# Reading a Binder Against BolA: Lecture Notes on a Mixed-Charge Surface

## The surface and the starting design

The target is BolA, a DNA-binding transcriptional regulator from Acetobacteraceae. The chemical problem at this site is variety. Arginines and histidines sit close to greasy side chains such as valine and phenylalanine, and a strand edge offers small residues. A binder has to satisfy positive charge, cover hydrophobic surface and hydrogen bond to exposed backbone, all within a small footprint.

Everything said here about structure and binding strength comes from computed predictions, not laboratory measurements, and whether any of these designs really binds is unknown.

Target sequence: MGKSQMRLNRMKKIVETALAPQEMAIEDESHRHAHHSAVKHAEIGGGETHYRMVIVSQKFMGMNRVQRSRLVHELLREEFTTGLHALALTLKTPEEYESLPKIRP

Starting design, a 69-residue minibinder: NLSEEEIEKLKLLRKVQDFIFKLMQKMYEANGGDNENFEVPEVDFSDEGLEKMAKILEDSPEFQEFLKQ

The binder met the target with its first helix and the long loop that follows. On the helix, F21 packed against the target's S69, R70 and H73, D18 formed a salt bridge with R70, and M24 and Y28 covered V66. In the loop, N35, E36 and F38 hydrogen bonded to R65, while E42, F45 and S46 lay along the stretch from H85 to A88. The second helix stood mostly clear of the target.

Each variant below carried one pair of swaps and was compared with the incumbent, the best design up to that point. Because swaps came in pairs, one result rarely settles what either swap did alone.

## The loop against R65 and H85, and the helix between them

The first variant was N35W/F45R. In the incumbent, N35 packed on the target's N64 and hydrogen bonded to R65 through both its backbone and its side chain. F45 packed on H73 and F80, and its backbone paired with that of H85. The variant ranked far lower, so the incumbent stayed. The predicted complex was too uncertain for new contacts to be read. A plausible reason is that R45 put a positive charge where a greasy ring had covered F80, though the bulky W35 may have contributed.

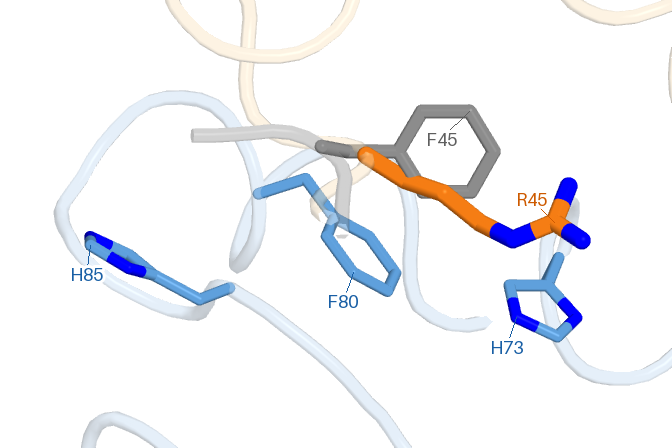
The F45R swap, with the old side chain in gray, the new one in orange and the target's H73, F80 and H85 in blue. Throughout, dashed lines are the polar contacts of just the one model drawn; the discussion ignores those that don't recur across predictions.

The next variant, L10I/F21M, changed helix 1. L10 had packed on the target's R77 and T81, and F21 on S69, R70 and H73. Predicted affinity decreased, and the incumbent was kept. I10 held on to T81 but not R77, while M21 kept R70 and H73 but lost S69. Methionine is greasy but not aromatic, so the loss of the ring beside R70 and H73 may have mattered; the change at position 10 could also have played a part.

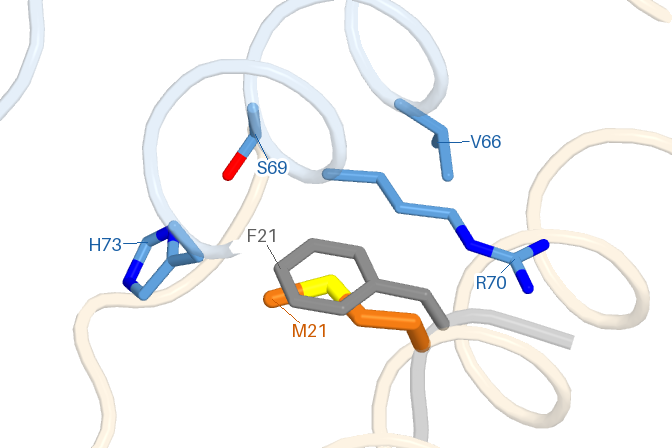
The F21M swap beside the target's V66, S69, R70 and H73.

E42A/D44M followed in the loop. E42 had packed on the target's A86, L87 and A88, and D44 had only come near H85 and A86. The variant ranked far lower and was set aside. It gave no dependable placement, so its contacts cannot be compared. One inference is that M44 took away a negative charge suited to the neighborhood of H85, but the pair does not show which swap did the damage.

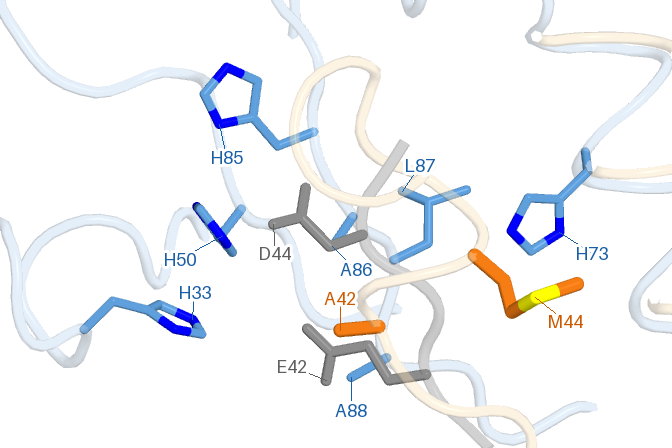
The E42A and D44M swaps, laid onto the earlier design's pose, near the target's H33, H50, H73, H85, A86, L87 and A88.

The variant F45P/S46T altered neighboring loop residues. F45 still packed on H73 and F80 and paired through its backbone with H85, and S46 packed on H85. Predicted affinity decreased sharply, leaving the incumbent in place. Again the modelled complex was too unsure to yield contacts. Proline is smaller and more rigid than phenylalanine, so it probably could not fill the same space against F80. S46T is a milder change, but it was not tested alone.

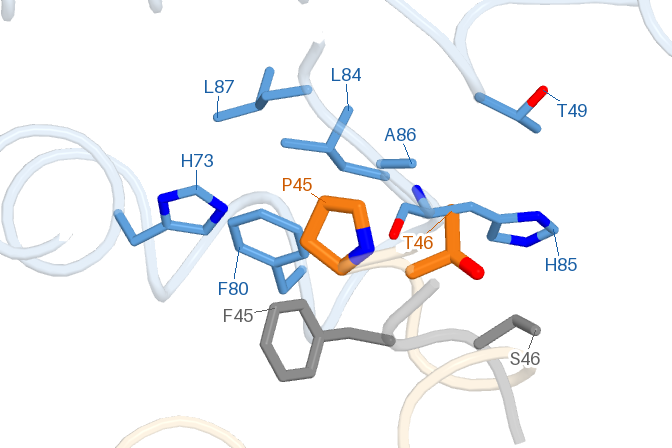
The F45P and S46T swaps, laid onto the earlier design's pose, near the target's T49, H73, F80, L84, H85, A86 and L87.

## Where the loop meets the strand

Q17M/E42V joined a helix swap to a loop swap. Q17 had only skirted H73, R77 and F80, and E42 still packed on A86, L87 and A88. The variant ranked level with the incumbent, which was retained. M17 now packed on H73 and F80, while V42 kept only A88. Greasy contact gained at one position may have offset contact lost at the other, but that is an inference from the pair.

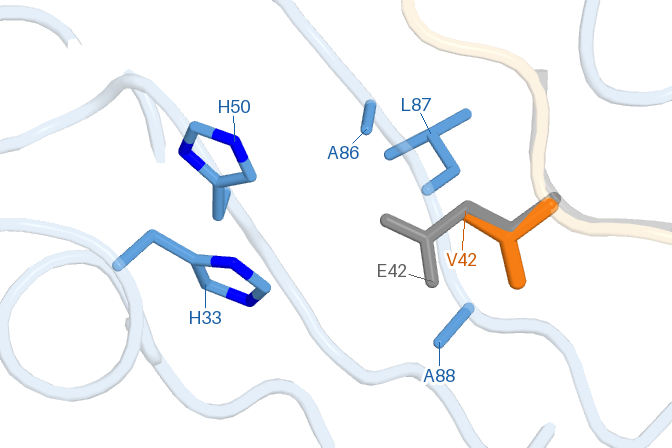
The E42V swap near the target's H33, H50, A86, L87 and A88.

L10K/E42V brought the same loop swap together with a different helix swap. L10 packed on R77 and T81, and E42 on A86, L87 and A88. This variant ranked higher, and both swaps were carried forward in a new incumbent. K10 had no lasting contact with the target, V42 again packed on A88, and D44 now packed on H85, while L13 lost its packing on F80. The contacts do not clearly explain the gain. E42V had come out level beside Q17M, so it cannot be credited with the improvement here.

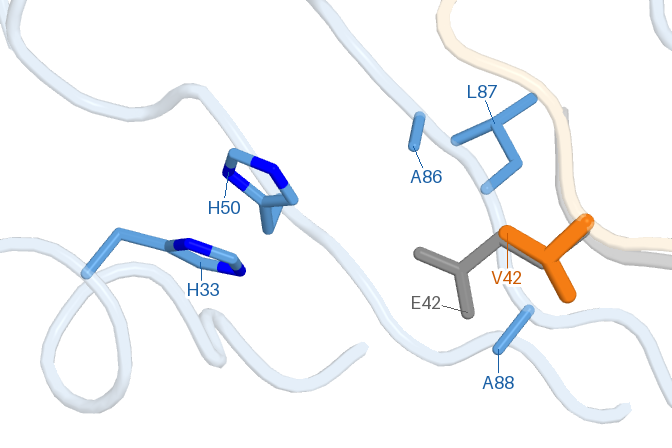
The E42V swap, seen in the variant that also carried L10K, near the target's H33, H50, A86, L87 and A88.

F21L/D44E tested size at both positions. F21 packed on S69, R70 and H73; D44, in the new incumbent, packed on and hydrogen bonded to H85. The variant ranked far lower, and neither swap was kept. L21 touched only H73, and the salt bridge between D18 and R70 disappeared, as did M24's packing on V66. E44 kept its contacts with H85 and added a hydrogen bond to H50. The likelier weakness was therefore at position 21, where leucine is smaller than phenylalanine and has no ring.

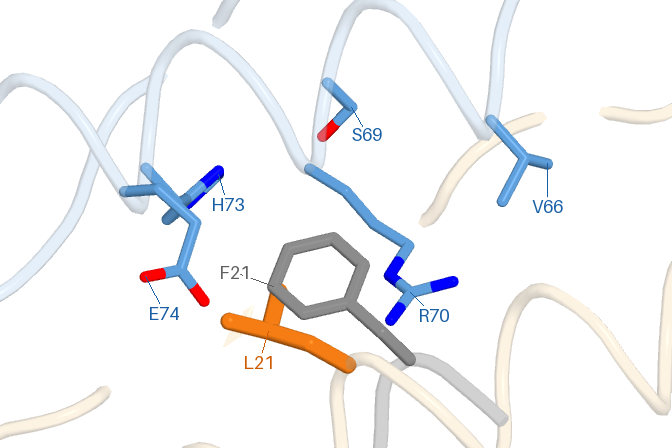
The F21L swap near the target's V66, S69, R70, H73 and E74.

## F21, D44 and the contacts with R65

F21H/F38Y kept an aromatic ring at each position but added polarity. F21 packed on S69, R70 and H73, while F38 packed on V66 and hydrogen bonded to R65 through its backbone. Predicted affinity decreased, and the incumbent held. H21 still packed on R70 and H73 but not S69. Y38 kept the backbone hydrogen bond and lost V66, and N35's side chain let go of R65's backbone. A reasonable inference is that the more polar rings suited these partly greasy contacts less well.

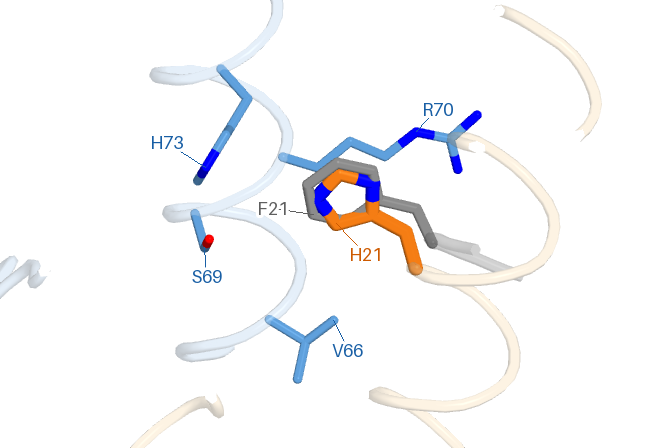
The F21H swap near the target's V66, S69, R70 and H73.

E36Q/D44H removed a negative charge at each of its positions. E36 used its backbone to hydrogen bond to R65, and D44 both packed on and hydrogen bonded to H85. The variant ranked far lower, so the incumbent went on unchanged. No trustworthy arrangement emerged from which to read contacts. H44 would have set a histidine beside the target's H85 in place of an acid, a less favorable match in charge. E36Q may also have contributed.

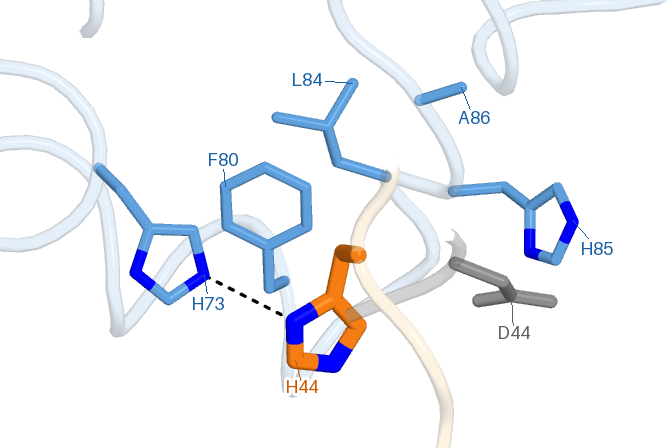
The D44H swap near the target's H73, F80, L84, H85 and A86.

N35T/D44L changed both ends of the loop contact. N35 packed on N64 and hydrogen bonded to R65 through backbone and side chain, and D44 held H85 by packing and a hydrogen bond. Predicted affinity decreased by a large margin, and both swaps were dropped. T35 kept only the backbone hydrogen bond to R65, L44 packed on H85 without hydrogen bonding, and E36 lost its backbone link to R65. Leucine has no polar group in its side chain, which probably explains the lost hydrogen bond at H85, but the damage at 35 and 44 cannot be separated.

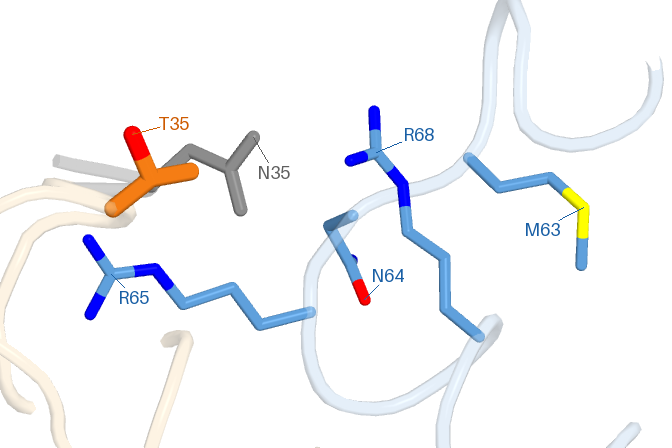
The N35T swap near the target's M63, N64, R65 and R68.

## The second helix and the F80 side

D47E/K52R moved to helix 2. D47 came only marginally near F80 and T81, and K52 had no lasting contact with the target. Both swaps preserved charge while changing side-chain size. The variant ranked higher and became the incumbent. E47 stayed at the same fringe of F80 and T81, and R52 remained clear of the target. The contacts give no explanation for the gain, and nothing here divides it between the swaps.

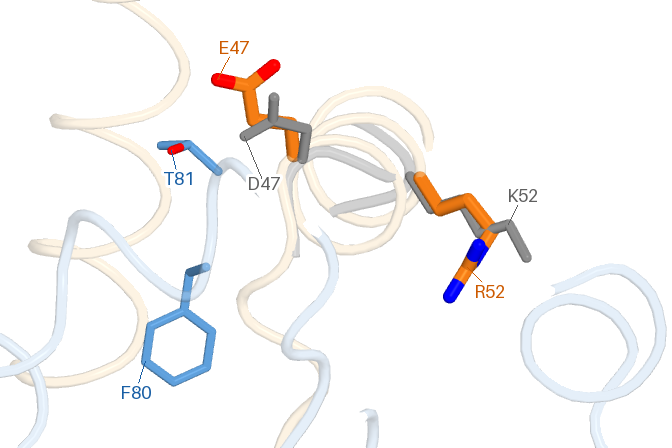
The D47E and K52R swaps near the target's F80 and T81.

N37M/F45M returned to the loop. N37 had lain near R65 without real packing, and F45 packed on H73 and F80 while its backbone paired with H85. The variant ranked about the same, so the incumbent was not replaced. M45 kept all of F45's recorded contacts, though N35 lost its packing on N64 and its side-chain hydrogen bond to R65's backbone. Methionine is long and greasy, so it could plausibly cover F80 without an aromatic ring.

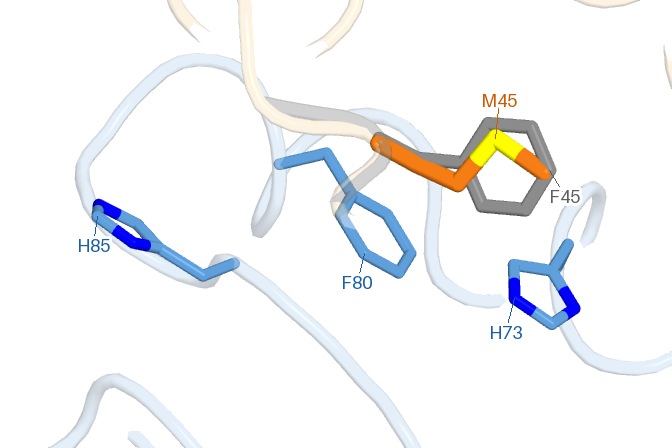
The F45M swap near the target's H73, F80 and H85.

F38L/F45I replaced both rings with smaller, greasy side chains. F38 packed on V66 and hydrogen bonded to R65 through its backbone; F45 packed on H73 and F80 and paired with H85. Predicted affinity decreased severely, and neither swap was adopted. L38 kept little more than proximity to R65. I45 packed on H73, R77 and F80 but lost its backbone pairing with H85. Other contacts appeared, including a hydrogen bond from Q17 to R77, while N35 lost its grip on N64 and its side-chain bond to R65's backbone. Leucine's smaller bulk probably left V66 less well covered, though I45 may share the blame.

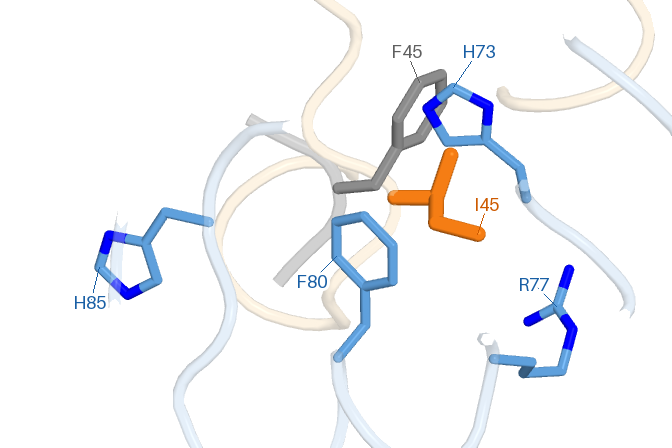
The F45I swap near the target's H73, R77, F80 and H85.

Y28F/E47Q removed a hydroxyl from helix 1 and a charge from helix 2. Y28 packed on N64 and V66, and E47 sat at the edge of F80 and T81. The variant ranked level with the incumbent, which remained the reference. F28 packed on the same target residues, and Q47 stayed near F80 only. It seems likely that the ring, rather than tyrosine's hydroxyl, did most of the work at position 28.

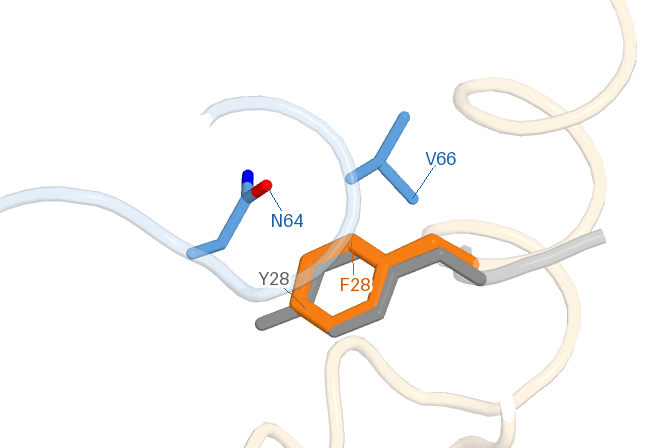
The Y28F swap near the target's N64 and V66.

## Around the arginines and along the loop

N35D/V40F changed loop residues near R65. N35 packed on N64 and hydrogen bonded to R65 by both routes, and V40 packed on R65 and V66. Predicted affinity decreased, so the incumbent was retained. D35 kept its backbone hydrogen bond and packed on R65, but it also came close to the target's E96. F40 packed on V66 and S69 instead of R65, and E36 lost its backbone bond. Repulsion between the like charges of D35 and E96 is one plausible cost, with the bulkier F40 a possible second.

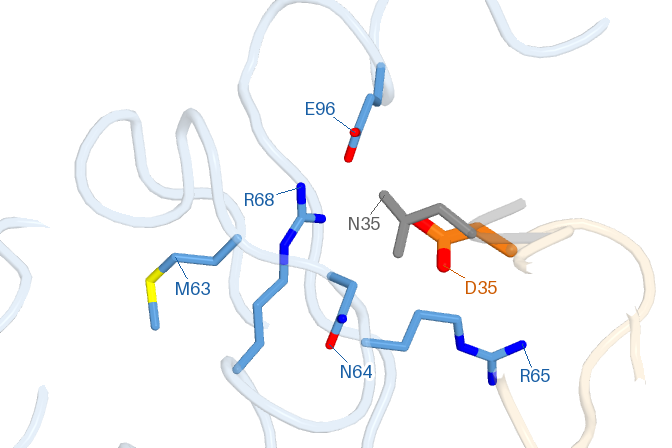
The N35D swap near the target's M63, N64, R65, R68 and E96.

F21D/E47R reversed the character of two positions. F21 packed on S69, R70 and H73, and E47 lay at the margin of F80 and T81. The variant ranked far lower and was not carried forward. D21 packed only on R70 and sat near the target's E74, a like charge. D18 lost its salt bridge with R70, D44 lost its packing on H85, and R47 had no lasting contact. K10 and L13 gained packing on T81 and F80, evidently without making up the difference. A small acid probably replaced the broad greasy ring poorly.

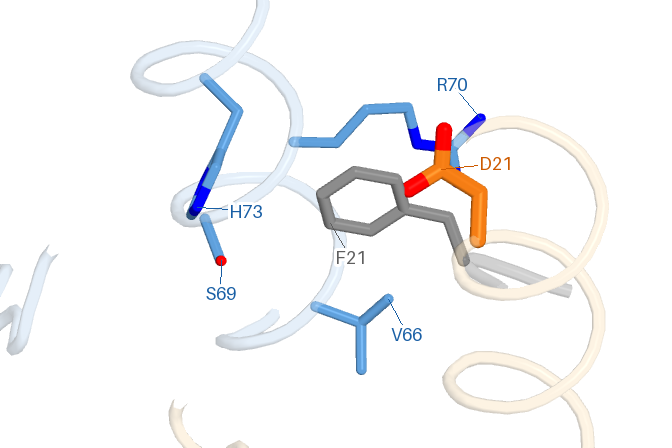
The F21D swap near the target's V66, S69, R70 and H73.

R14H/F21H changed two residues on the same helix. R14 had stood close to R77, a like charge, and F21 packed on S69, R70 and H73. Predicted affinity decreased greatly, and the incumbent kept its place. H14 packed on R77, while H21 kept R70 and H73 but not S69. Easing the charge clash did not rescue the variant. The more polar ring at 21 may again have fitted less well, but the role of R14H remains unresolved.

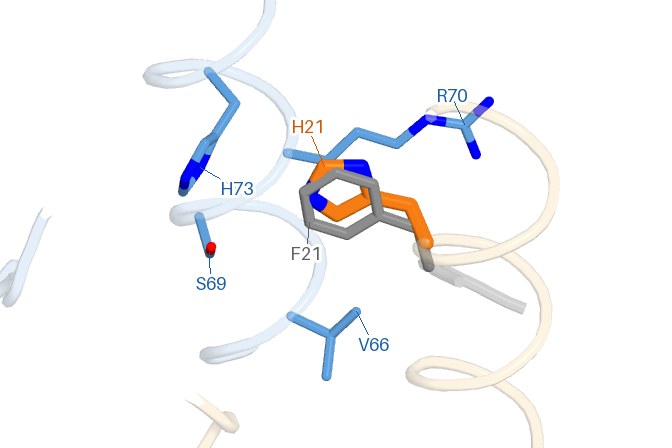
The F21H swap, seen in the variant that also carried R14H, near the target's V66, S69, R70 and H73.

M24I/S46E paired a greasy swap on the helix with a new acid in the loop. M24 packed on V66, and S46 on H85. The variant ranked lower, and the incumbent stood. I24 still packed on V66, E46 reached both L84 and H85, and the backbone of E47 paired with that of F80. Contact had been kept or extended, so the contacts do not explain the decline.

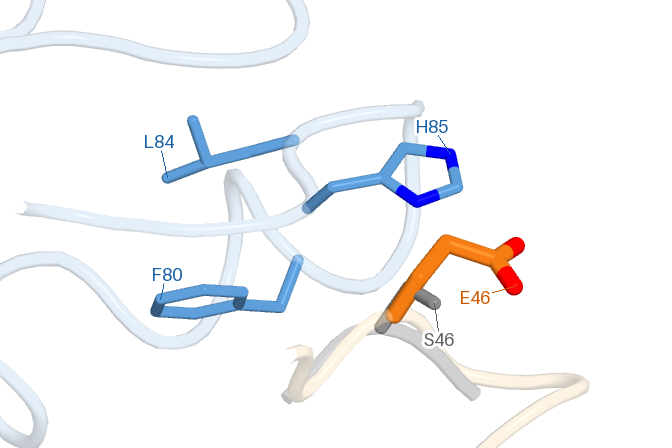
The S46E swap near the target's F80, L84 and H85.

D34K/N37G changed the loop on either side of N35 and E36. D34 had no lasting contact with the target, and N37 only passed near R65. The variant ranked higher, and both swaps entered the incumbent. Neither K34 nor G37 touched the target steadily. N35 gained packing on R65, while E36 lost its backbone hydrogen bond there. These mixed changes do not account for the gain, and the swaps were not separated.

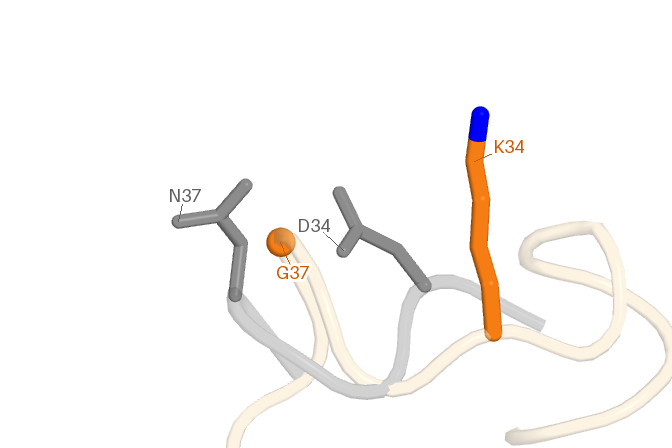
The N37G and D34K swaps, with no target residue close enough to be drawn.

## The assembled interface

The best design overall was this last incumbent, which carried L10K, D34K, N37G, E42V, D47E and K52R. It ranked far higher than the starting design, and its interface was predicted with confidence.

Best design: NLSEEEIEKKKLLRKVQDFIFKLMQKMYEANGGKNEGFEVPVVDFSEEGLERMAKILEDSPEFQEFLKQ

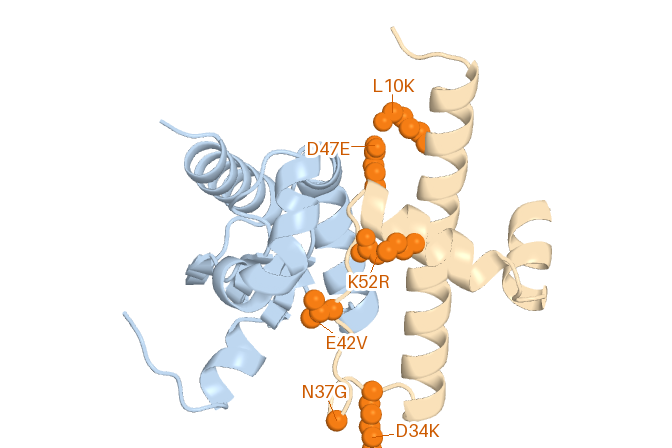
The whole final complex, with the target in pale blue, the binder in pale orange and the side chains that differ from the start as orange spheres.

In this model, R14 formed a salt bridge with the target's E74, D18 with R70, and E39 with R65. F21, M24 and Y28 covered the helix face from H73 to N64, and the loop ran from R65 to A88. Most of the swaps carried forward lay at positions with little or no direct contact, so the core of the original interface survived.

## What this target wants from a binder

The predictions favor a large, greasy aromatic residue at binder position 21, against the target's S69, R70 and H73. Methionine, leucine, histidine and aspartate all ranked lower there, though always alongside another swap. Nearby, M24 and an aromatic residue at 28 suit V66; phenylalanine served about as well as tyrosine at 28. D18 is worth keeping for its modelled salt bridge with R70, although it was never swapped.

In the loop, the predictions favor N35, whose side chain can hydrogen bond to R65's backbone. Tryptophan, threonine and aspartate there all came in lower-ranked pairs. F38 also looks worth preserving, since tyrosine and leucine fared no better in theirs. Position 45 needs greasy bulk against H73 and F80. Methionine was tolerated; arginine and proline came with large losses, and so did isoleucine, though F38L accompanied it.

At position 44, aspartate beside H85 remains the safest choice. Methionine, histidine and leucine all appeared in much weaker variants, and glutamate did too, but its partner F21L offers another explanation. Valine is acceptable at 42, against A88.

The general advice is to protect the aromatic and acidic anchors first, then explore the positions around them. The gains with L10K, D47E/K52R and D34K/N37G suggest that residues making little contact can still matter to the prediction, even when the contacts cannot say why. What to avoid is polarity or lost bulk at 21, a charged or rigid residue at 45, and a new acid at 35, close to the target's E96.